The target is a response regulator receiver protein from Roseiflexus, and the chain shown may be only one domain of it.

Target sequence: MTPHILIVEDSRTQALRFQLELQRCGARVDIARDGIQGWECARALRPTAIVLDIDLPGIDGYTLCQRLKQEPATSAVPIIMLTHREDARSAQTGLEAGADDYIPKDEFAEQNLIESLRALGVLTQT

Starting design, an antibody Fv with its VH and VL chains: VH: QVQLQQSGAELVRPGTSVKISCKASGYNFKEAFMGWVKQRPGHGLEWIGDIFPGNDETNYNEKFKGKATLTADTSSSTAYMQLSSLTSEDSAVYFCATELDRNTYWGQGTTLTVSS VL: DIQMTQSSSSFSVSLGDRTTITCKASEDISKHLAWFQQKPGNAPRLLISGYNTLVTGVPSRFSGSGSGKDYTLSITSLQTEDVATYYCQQYSSFPFTFGGGTKLEIK

Modelled complex:
């Protein structure tokens, strides 16, 4: 089955970069540009995973993650948080919001995202 | 360091075309949108459009379709904007800009003067 | 097209004072709003994206607020280096559009 990944990211450049890498791995990708759109798309599309930036206009990424995990229709969907920070507090906050993984936006972010999705069973192992 | 270096000022006659360049360094040129903005005194800032050099995806403000053509050369890390059928309304400062890591980086501006 | 209106084109403020600059969109932009600073002879500089997220390196005296159609940039302790023109920009839908700018001067 083709994995369907929803990216929730305000930056068009960052969203497209992740989209292109995930498409190279055989995924179908949709993009939402804010927390409200992310909420609506997650419920409508029922993706196999959600990649969620913490810095979103409107509903922030932590709050959106909590909402999605509490909503029966989306509570089982794996959520990977993207952050601009590498400190342990950011990681702990993401995990307390219910995220399945947390990835800092550094030069390895695309690779780490792919490996996380593989570990979660969303993408096939090579 | 991210830098965008634009080509120099242009003085041109109406009805001609001009091509403004924007050379990028300090980041992966193929992996960020390059946008173009027009600034005229009294008219503020106008977004013209942008291009993603990695796949040549372009987005244009409808107002500038037929006026502006955006291209990118990944081998030289240079974006181009061609303006055609120039009139005095095209006299402005033109900026290239890119968004990277939730910041924007801008070229120094290229002044275009279309003389009568 | 979404029109962005900054009702004040210019005003003067004393050093150390608090000031606000307003921006109104012609339709709901869902907080997809950026604030730019431009000094004479320079390119614009991004201060805030996502209506209230400060860009790294921007002083904490800058802040953004608002929702729907109405947005505000606040500067709480005005410094001499804050003399500039300030533009809002919506990036909710194409074409992205800017406000007309608000020029800030020191008395």
């Amino acid at each position: 089955m083709t994995p369907h990944i929803l990216i929730v990211e305000d930056s068009r450049t960052q969203a497209l970069r992740f989209q292109l890498e995930l498409q190279r791995c055989g995924a179908r990708v949709d993009i939402a540009r804010d927390g409200i759109q992310g909420w609506e798309c997650a419920r409508a599309l029922r993706p196999t995973a959600i990649v969620l930036d913490i810095d979103l206009p409107g509903i922030d990424g932590y709050t959106l993650c909590q909402r999605l995990k509490q909503e029966p229709a989306t509570s089982a969907v794996p959520i990977i948080m993207l952050t601009h920070r590498e400190d342990a507090r950011s990681a702990q906050t993401g995990l307390e919001a219910g995220a399945d993984d947390y990835i800092p936006k550094d030069e390895f972010a695309e690779q780490n995202l792919i490996e996380s999705l593989r570990a979660l069973g969303v993408l096939t192992q090579t | 360091q991210v830098q965008l270096q634009q080509s120099g000022a242009e003085l041109v006659r109406p009805g001609t075309s001009v091509k403004i360049s924007c050379k990028a360094s300090g980041y992966n040129f193929k992996e960020a949108f390059m946008g173009w903005v027009k600034q005229r005194p009294g008219h503020g800032l106008e977004w013209i459009g942008d291009i993603f050099p990695g796949n040549d995806e372009t987005n244009y403000n409808e107002k500038f379709k037929g006026k502006a053509t955006l291209t990118a050369d990944t081998s030289s890390s240079t974006a181009y904007m061609q303006l055609s059928s120039l009139t005095s309304e095209d006299s402005a400062v033109y900026f290239c800009a890119t968004e990277l890591d939730r910041n924007t980086y801008w070229g120094q501006g290229t002044t275009l003067t279309v003389s009568s | 097209d979404i029109q962005m209106t900054q009702s004040s084109s210019s005003f003067s403020v004393s050093l150390g004072d608090r000031t606000t600059i307003t921006c109104k969109a012609s339709e709901d932009i869902s907080k997809h709003l950026a604030w730019f600073q431009q000094k004479p002879g320079n390119a614009p500089r991004l201060l805030i994206s996502g209506y209230n997220t400060l860009v790294t390196g921007v002083p904490s005296r800058f802040s953004g607020s608002g929702s729907g159609k109405d947005y505000t940039l606040s500067i709480t302790s005005l410094q001499t280096e804050d003399v500039a023109t300030y533009y809002c920009q919506q990036y909710s839908s194409f074409p992205f559009t800017f406000g007309g700018g608000t020029k800030l001067e020191i008395k």

Every structure and every outcome here is computed, not measured, so real binding could turn out differently from what the models predict.

Step 1 takes the starting design as the working design and makes the mutation L:G50->S, which is predicted to be harmful. The prefix L: marks the light chain and H: the heavy chain, each numbered straight through from its first residue. L:G50 sits in CDR-L2, where it makes only slight contact with the target's D10 and P57. The new serine has no reliably predicted position, so its contacts can't be read. One possible reason is size: glycine has no side chain, and even a small one may crowd this spot. The working design keeps L:G50.

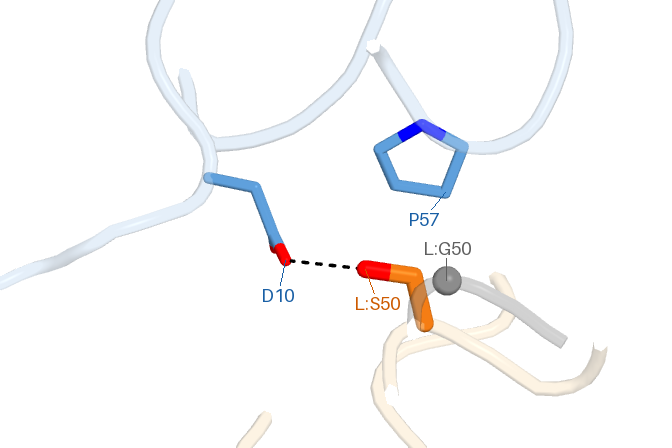
Close-up of L:G50->S with the target's D10 and P57 in blue, the old side chain in gray and the new one in orange. Each close-up shows one of several predicted models, with close polar atoms joined by dashes; the description keeps to bonds found in a majority of the models.

Step 2 is H:D101->I, and it underperforms the working design in silico. This residue is in CDR-H3, and as aspartate it only grazes the target's Q14. The isoleucine packs against Q14 more fully, and H:E99 gains a backbone hydrogen bond to the target's T13. The cost appears next door: H:R102 loses its salt bridges with three target acids, E9, D10 and D53. Those lost charge pairs probably outweigh the added packing. H:D101 stays.

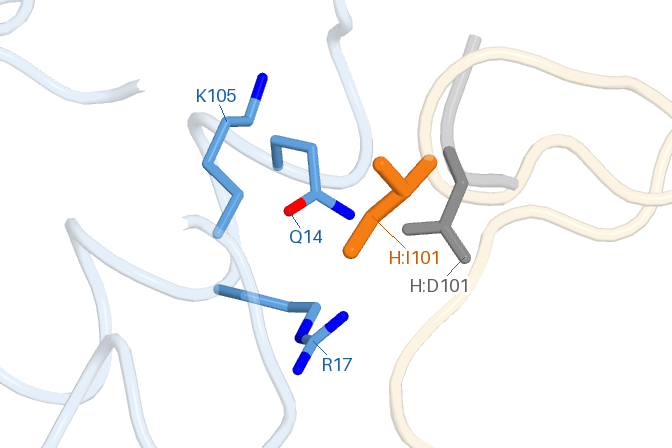
Close-up of H:D101->I with the target's Q14, R17 and K105 drawn in blue.

In step 3 the mutation is L:F94->L, predicted to be damaging. L:F94, in CDR-L3, packs its aromatic ring on the target's R12. Leucine is also hydrophobic, but it has no ring, and the model doesn't place it with confidence. A flat aromatic face is a good partner for an arginine side chain, so its loss may explain the drop. Phenylalanine remains in the working design.

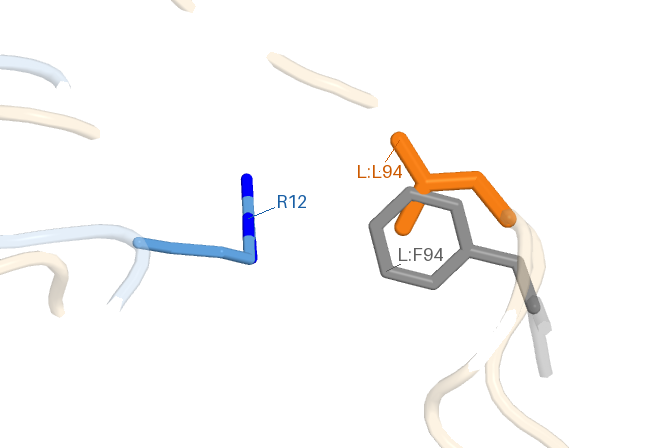
Close-up of L:F94->L beside the target's R12.

Step 4 goes back to CDR-L2 with L:G50->R, which is predicted to be severely harmful. On charge alone arginine might look promising, since the glycine it replaces lies near the target's acidic D10. Yet the long side chain gets no trustworthy placement, so no salt bridge can be claimed for it. Bulk is again a plausible problem, as arginine is far larger than glycine or serine. The working design is unchanged.

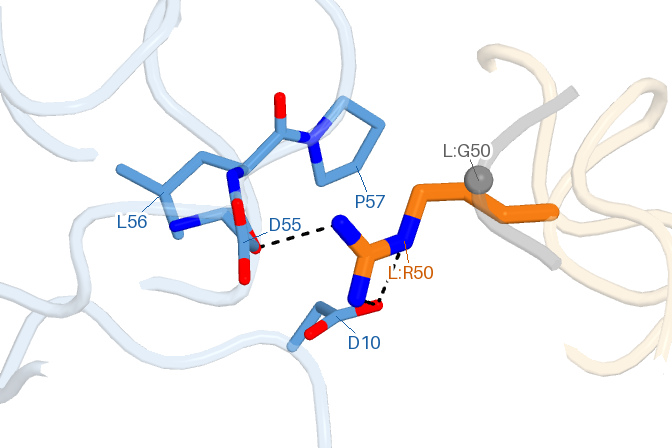
Close-up of L:G50->R with the target's D10, D55, L56 and P57 drawn.

Step 5 tests the mutation L:F94->H, and the predicted result is strongly damaging. The phenylalanine it replaces packs on the target's R12. Histidine keeps an aromatic ring, but a smaller and more polar one that can also carry a positive charge, which would be unwelcome beside an arginine. Its position is not predicted with confidence, so this explanation remains an inference. L:F94 is kept.

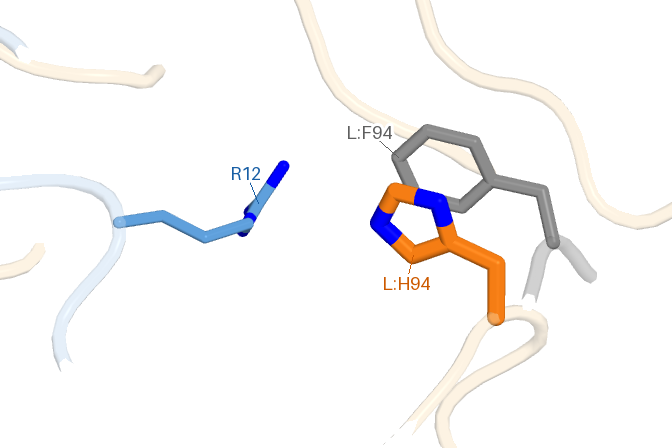
Close-up of L:F94->H beside the target's R12.

Step 6, H:F52->L, is predicted to be harmful. In CDR-H2, H:F52 packs on two target leucines, L16 and L20. The leucine that replaces it still reaches L16 but no longer packs on L20, as might be expected of a smaller side chain. Other contacts move as well. H:E31 loses its packing and salt bridge with the target's R17, along with its unfavorable closeness to the target's E110. Meanwhile H:D101 picks up a salt bridge with R17, and H:E99 a backbone hydrogen bond to T13. These gains don't rescue the variant, and H:F52 stays.

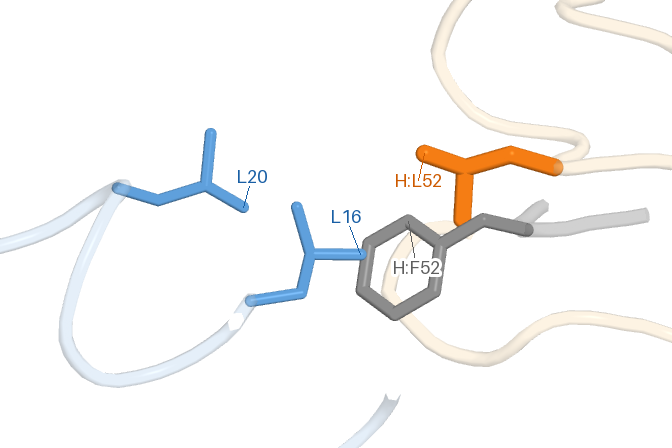
Close-up of H:F52->L with the target's L16 and L20 drawn.

Step 7 moves to CDR-L3 with the mutation L:S92->L, which underperforms in silico. The serine lies at the edge of the contact, just touching the target's R33. Leucine's placement there is uncertain, so no new contact can be described. A greasy side chain has little to offer a charged arginine, which may be why the change doesn't pay. The working design keeps serine.

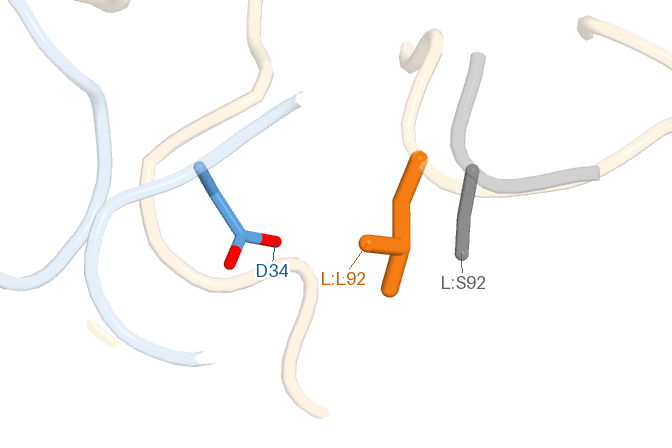
Close-up of L:S92->L with the target's D34 drawn.

Step 8 is L:S92->D, at the same position, and it is predicted to be advantageous. Where serine only brushed the target's R33, the residue now makes a hydrogen bond to R33 through its own backbone. That bond does not come from the new acidic group, and no salt bridge is predicted. Still, a negative charge near an arginine is favorable in general, and this may contribute. The mutation is carried forward, so the working design now has L:D92.

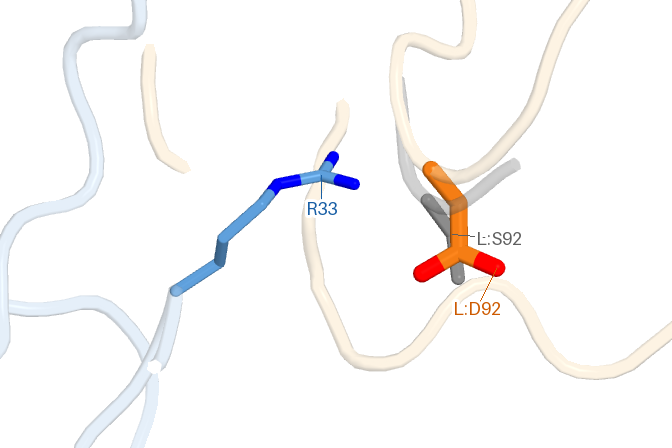
Close-up of L:S92->D beside the target's R33.

Step 9 makes the mutation H:E31->Y, which is predicted to be severely damaging. In CDR-H1, H:E31 packs on the target's R17 and forms a salt bridge with it, despite sitting near the like-charged E110. The tyrosine touches more of the target, packing on R17, L20, E21 and E110 and hydrogen bonding to E21. H:K30 also gains a salt bridge with E21, though it comes close to the like-charged R24. But the binder shifts on the target. H:F33 loses its backbone hydrogen bond to T13, H:F52 its packing on L20, and H:E99 its hydrogen bond to S11. Losing the charge pair with R17 and these neighboring contacts likely costs more than the tyrosine brings. H:E31 stays.

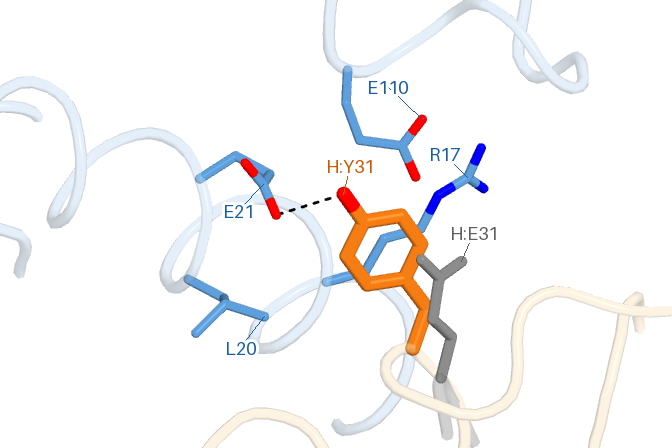
Close-up of H:E31->Y with the target's R17, L20, E21 and E110 drawn.

Step 10, H:F33->T, is predicted to be tolerated, with about the same result as the working design. That is surprising on paper. H:F33, in CDR-H1, packs on the target's R12, T13 and L16 and makes a backbone hydrogen bond to T13, while the threonine packs on T13 alone. However, the whole binder is placed differently in this prediction, so the two sets of contacts can't be compared one for one, and they don't explain the tie. With no gain to carry forward, the working design keeps phenylalanine.

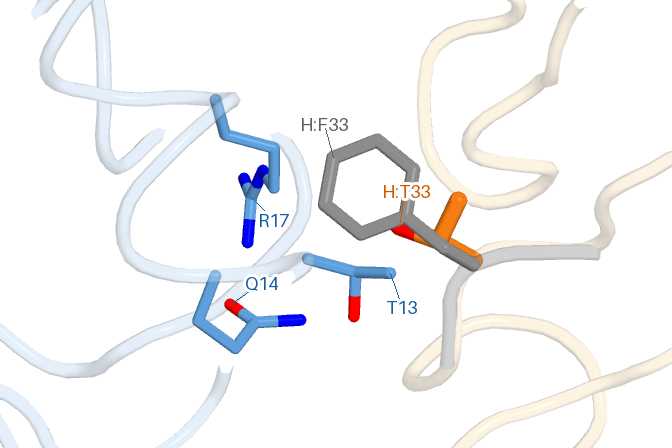
Close-up of H:F33->T, the old binder laid onto the new pose, with the target's T13, Q14 and R17 drawn.

In step 11 the mutation is L:S30->F, and it is predicted to be harmful. L:S30, in CDR-L1, lightly touches the target's D34 and P57. The phenylalanine instead just reaches the target's Q37, in a prediction where the binder again sits differently. A large hydrophobic group that finds so little to pack against is a likely poor trade for a small polar one. Serine is retained.

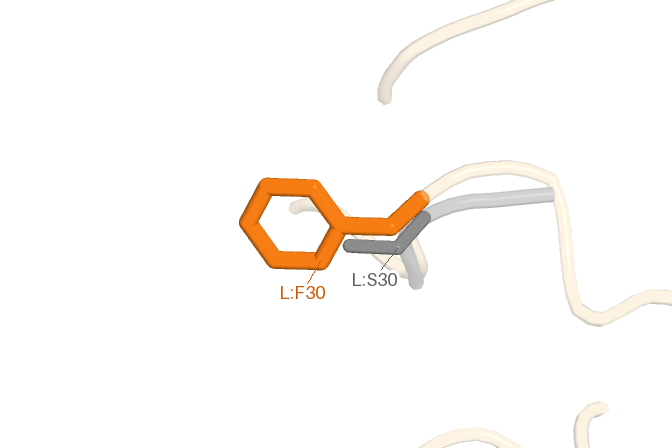
Close-up of L:S30->F, the old binder laid onto the new pose, with no target residue near enough to be drawn.

Step 12 returns to CDR-H1 with H:F33->S, predicted to be harmless but no improvement. Like threonine, serine packs only on the target's T13, giving up the contacts with R12 and L16 and the backbone hydrogen bond to T13. Here too the binder adopts a different placement, and the listed contacts don't show what makes up for the loss. The working design is still the one with H:F33.

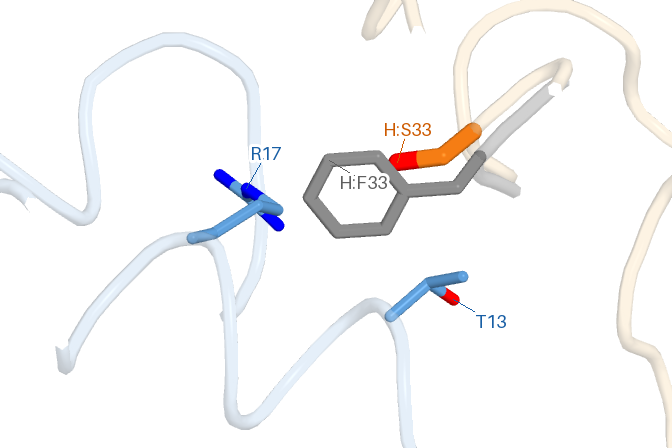
Close-up of H:F33->S, the old binder laid onto the new pose, with the target's T13 and R17 drawn.

Step 13 is H:E99->K, which underperforms badly in silico. H:E99 lies in CDR-H3 and hydrogen bonds to the target's S11. Lysine reverses the charge, and its position isn't predicted reliably. The loss of the acidic group that engaged S11 is a reasonable explanation, though the uncertain placement leaves it unproven. Glutamate stays.

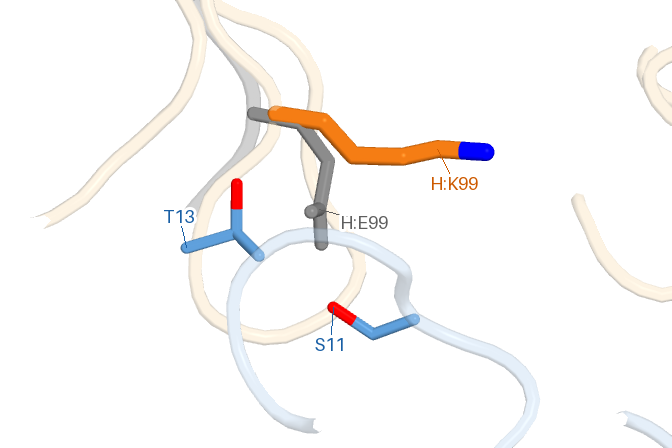
Close-up of H:E99->K, the variant laid onto the earlier design's pose, with the target's S11 and T13 drawn.

Step 14 swaps one positive residue for another, H:R102->K, and is predicted to be helpful. In CDR-H3, the arginine forms salt bridges with the target's E9, D10 and D53 and a hydrogen bond to the backbone of D55, while lying close to the like-charged K105. Lysine gives up the salt bridge with D10 but keeps those with E9 and D53 and the bond to D55, and it packs on D55 as well. Next to it, H:D101 gains a salt bridge with the target's K105. Keeping the positive charge while gaining that extra pair may account for the improvement. The working design now carries H:K102 as well as L:D92.

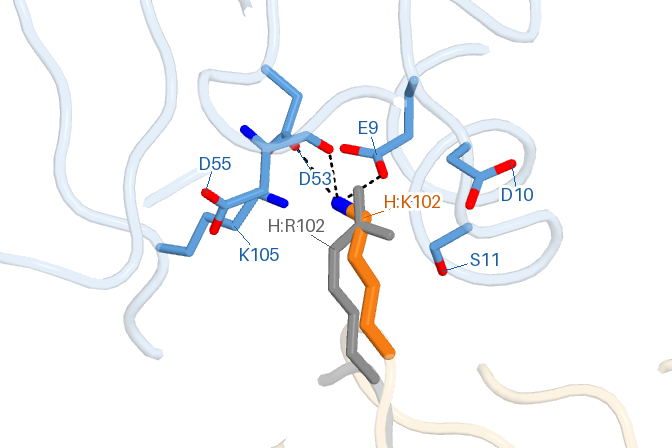
Close-up of H:R102->K with the target's E9, D10, S11, D53, D55 and K105 drawn.

Step 15, H:N55->I, outperforms the working design in silico. The asparagine, in CDR-H2, makes only slight contact with the target's L16 and L20. Isoleucine packs firmly on L20, and a hydrophobic side chain is the natural match for a leucine, which probably helps. Two other contacts appear: H:E99 hydrogen bonds to the backbone of T13, and H:K102 packs on D10. H:I55 joins the working design.

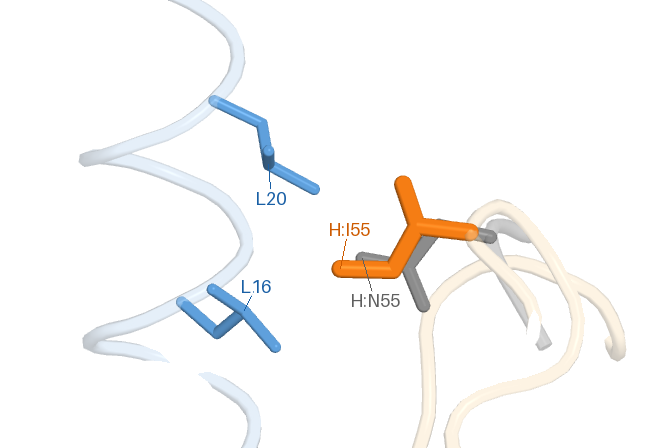
Close-up of H:N55->I with the target's L16 and L20 drawn.

Step 16 tries the mutation H:E99->Y, and the prediction is strongly harmful. By now H:E99 is well engaged: it packs on the target's S11, hydrogen bonds to S11 and T13, and also bonds to T13 through its own backbone and to the backbone of T13. Tyrosine is bulkier and lacks the negative charge, and the model can't place it confidently. As with lysine at this position, losing the acidic group is the likely trouble. H:E99 is kept.

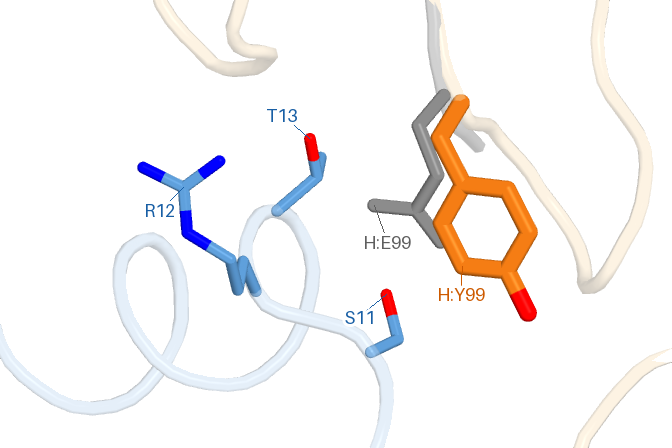
Close-up of H:E99->Y, the variant laid onto the earlier design's pose, with the target's S11, R12 and T13 drawn.

Step 17 is L:G50->I, predicted to be damaging. This time the new side chain is placed, and it packs on the target's D55 and P57, whereas glycine hardly touched D10 and P57. More contact has not meant a better result. Crowding is a reason that would fit serine, arginine and isoleucine alike, but the contacts don't prove it. Glycine stays.

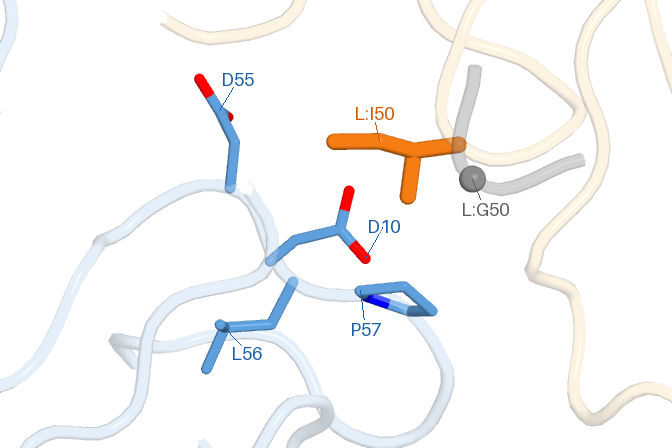
Close-up of L:G50->I with the target's D10, D55, L56 and P57 drawn.

The best design overall is therefore the one reached at step 15, with L:S92->D, H:R102->K and H:N55->I together. It is predicted to be far better than the starting design.

Final design: VH: QVQLQQSGAELVRPGTSVKISCKASGYNFKEAFMGWVKQRPGHGLEWIGDIFPGIDETNYNEKFKGKATLTADTSSSTAYMQLSSLTSEDSAVYFCATELDKNTYWGQGTTLTVSS VL: DIQMTQSSSSFSVSLGDRTTITCKASEDISKHLAWFQQKPGNAPRLLISGYNTLVTGVPSRFSGSGSGKDYTLSITSLQTEDVATYYCQQYDSFPFTFGGGTKLEIK

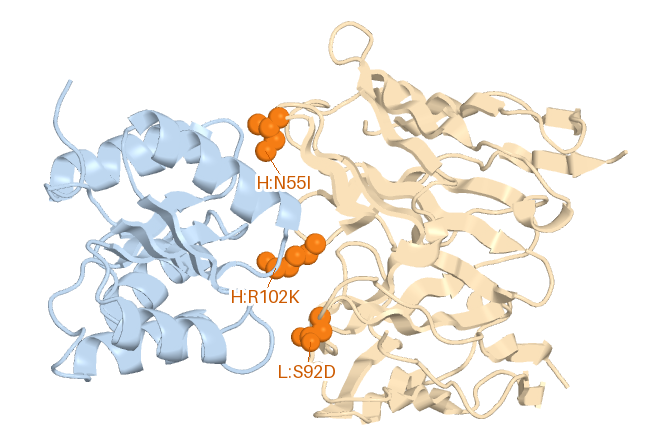
The whole final complex, with the target in pale blue, the binder in pale orange and the side chains that differ from the start as orange spheres.

What does this target want from a binder? The predictions favor matching charge with charge in the middle of the site. The target's E9, D10, D53 and D55 form an acidic patch that calls for a positive side chain at H:102, with lysine preferred to arginine. Beside it, H:101 favors aspartate, which pairs with the target's K105 in the final design; isoleucine there is predicted to be worse. H:99 favors glutamate, facing S11 and T13, and both lysine and tyrosine are predicted to be very costly. Glutamate is also preferred to tyrosine at H:31, near R17, though the tyrosine variant shifted the whole binder, so that lesson is less certain. H:D50 forms a salt bridge with R12, but no alternative was tried.

The target's L16 and L20 want hydrophobic partners from CDR-H2: phenylalanine rather than leucine at H:52, and isoleucine rather than asparagine at H:55. On the light chain, L:94 favors phenylalanine against R12, over both leucine and histidine. L:92, near R33, favors aspartate over serine, and serine over leucine. L:H32, L:Y91 and L:F96 also touch the target but were never varied, so their contacts suggest a role without testing it.

Some positions call for restraint. L:50 favors glycine, as all three replacements are predicted to do worse, and L:30 favors serine over phenylalanine, though that variant was also placed differently. H:33 remains open, because phenylalanine, threonine and serine come out about equal, with the two smaller residues in different placements. The broad advice from these predictions is to keep the charge pairs, fill the leucine patch with hydrophobic side chains, and avoid adding bulk at L:50 just to gain contact.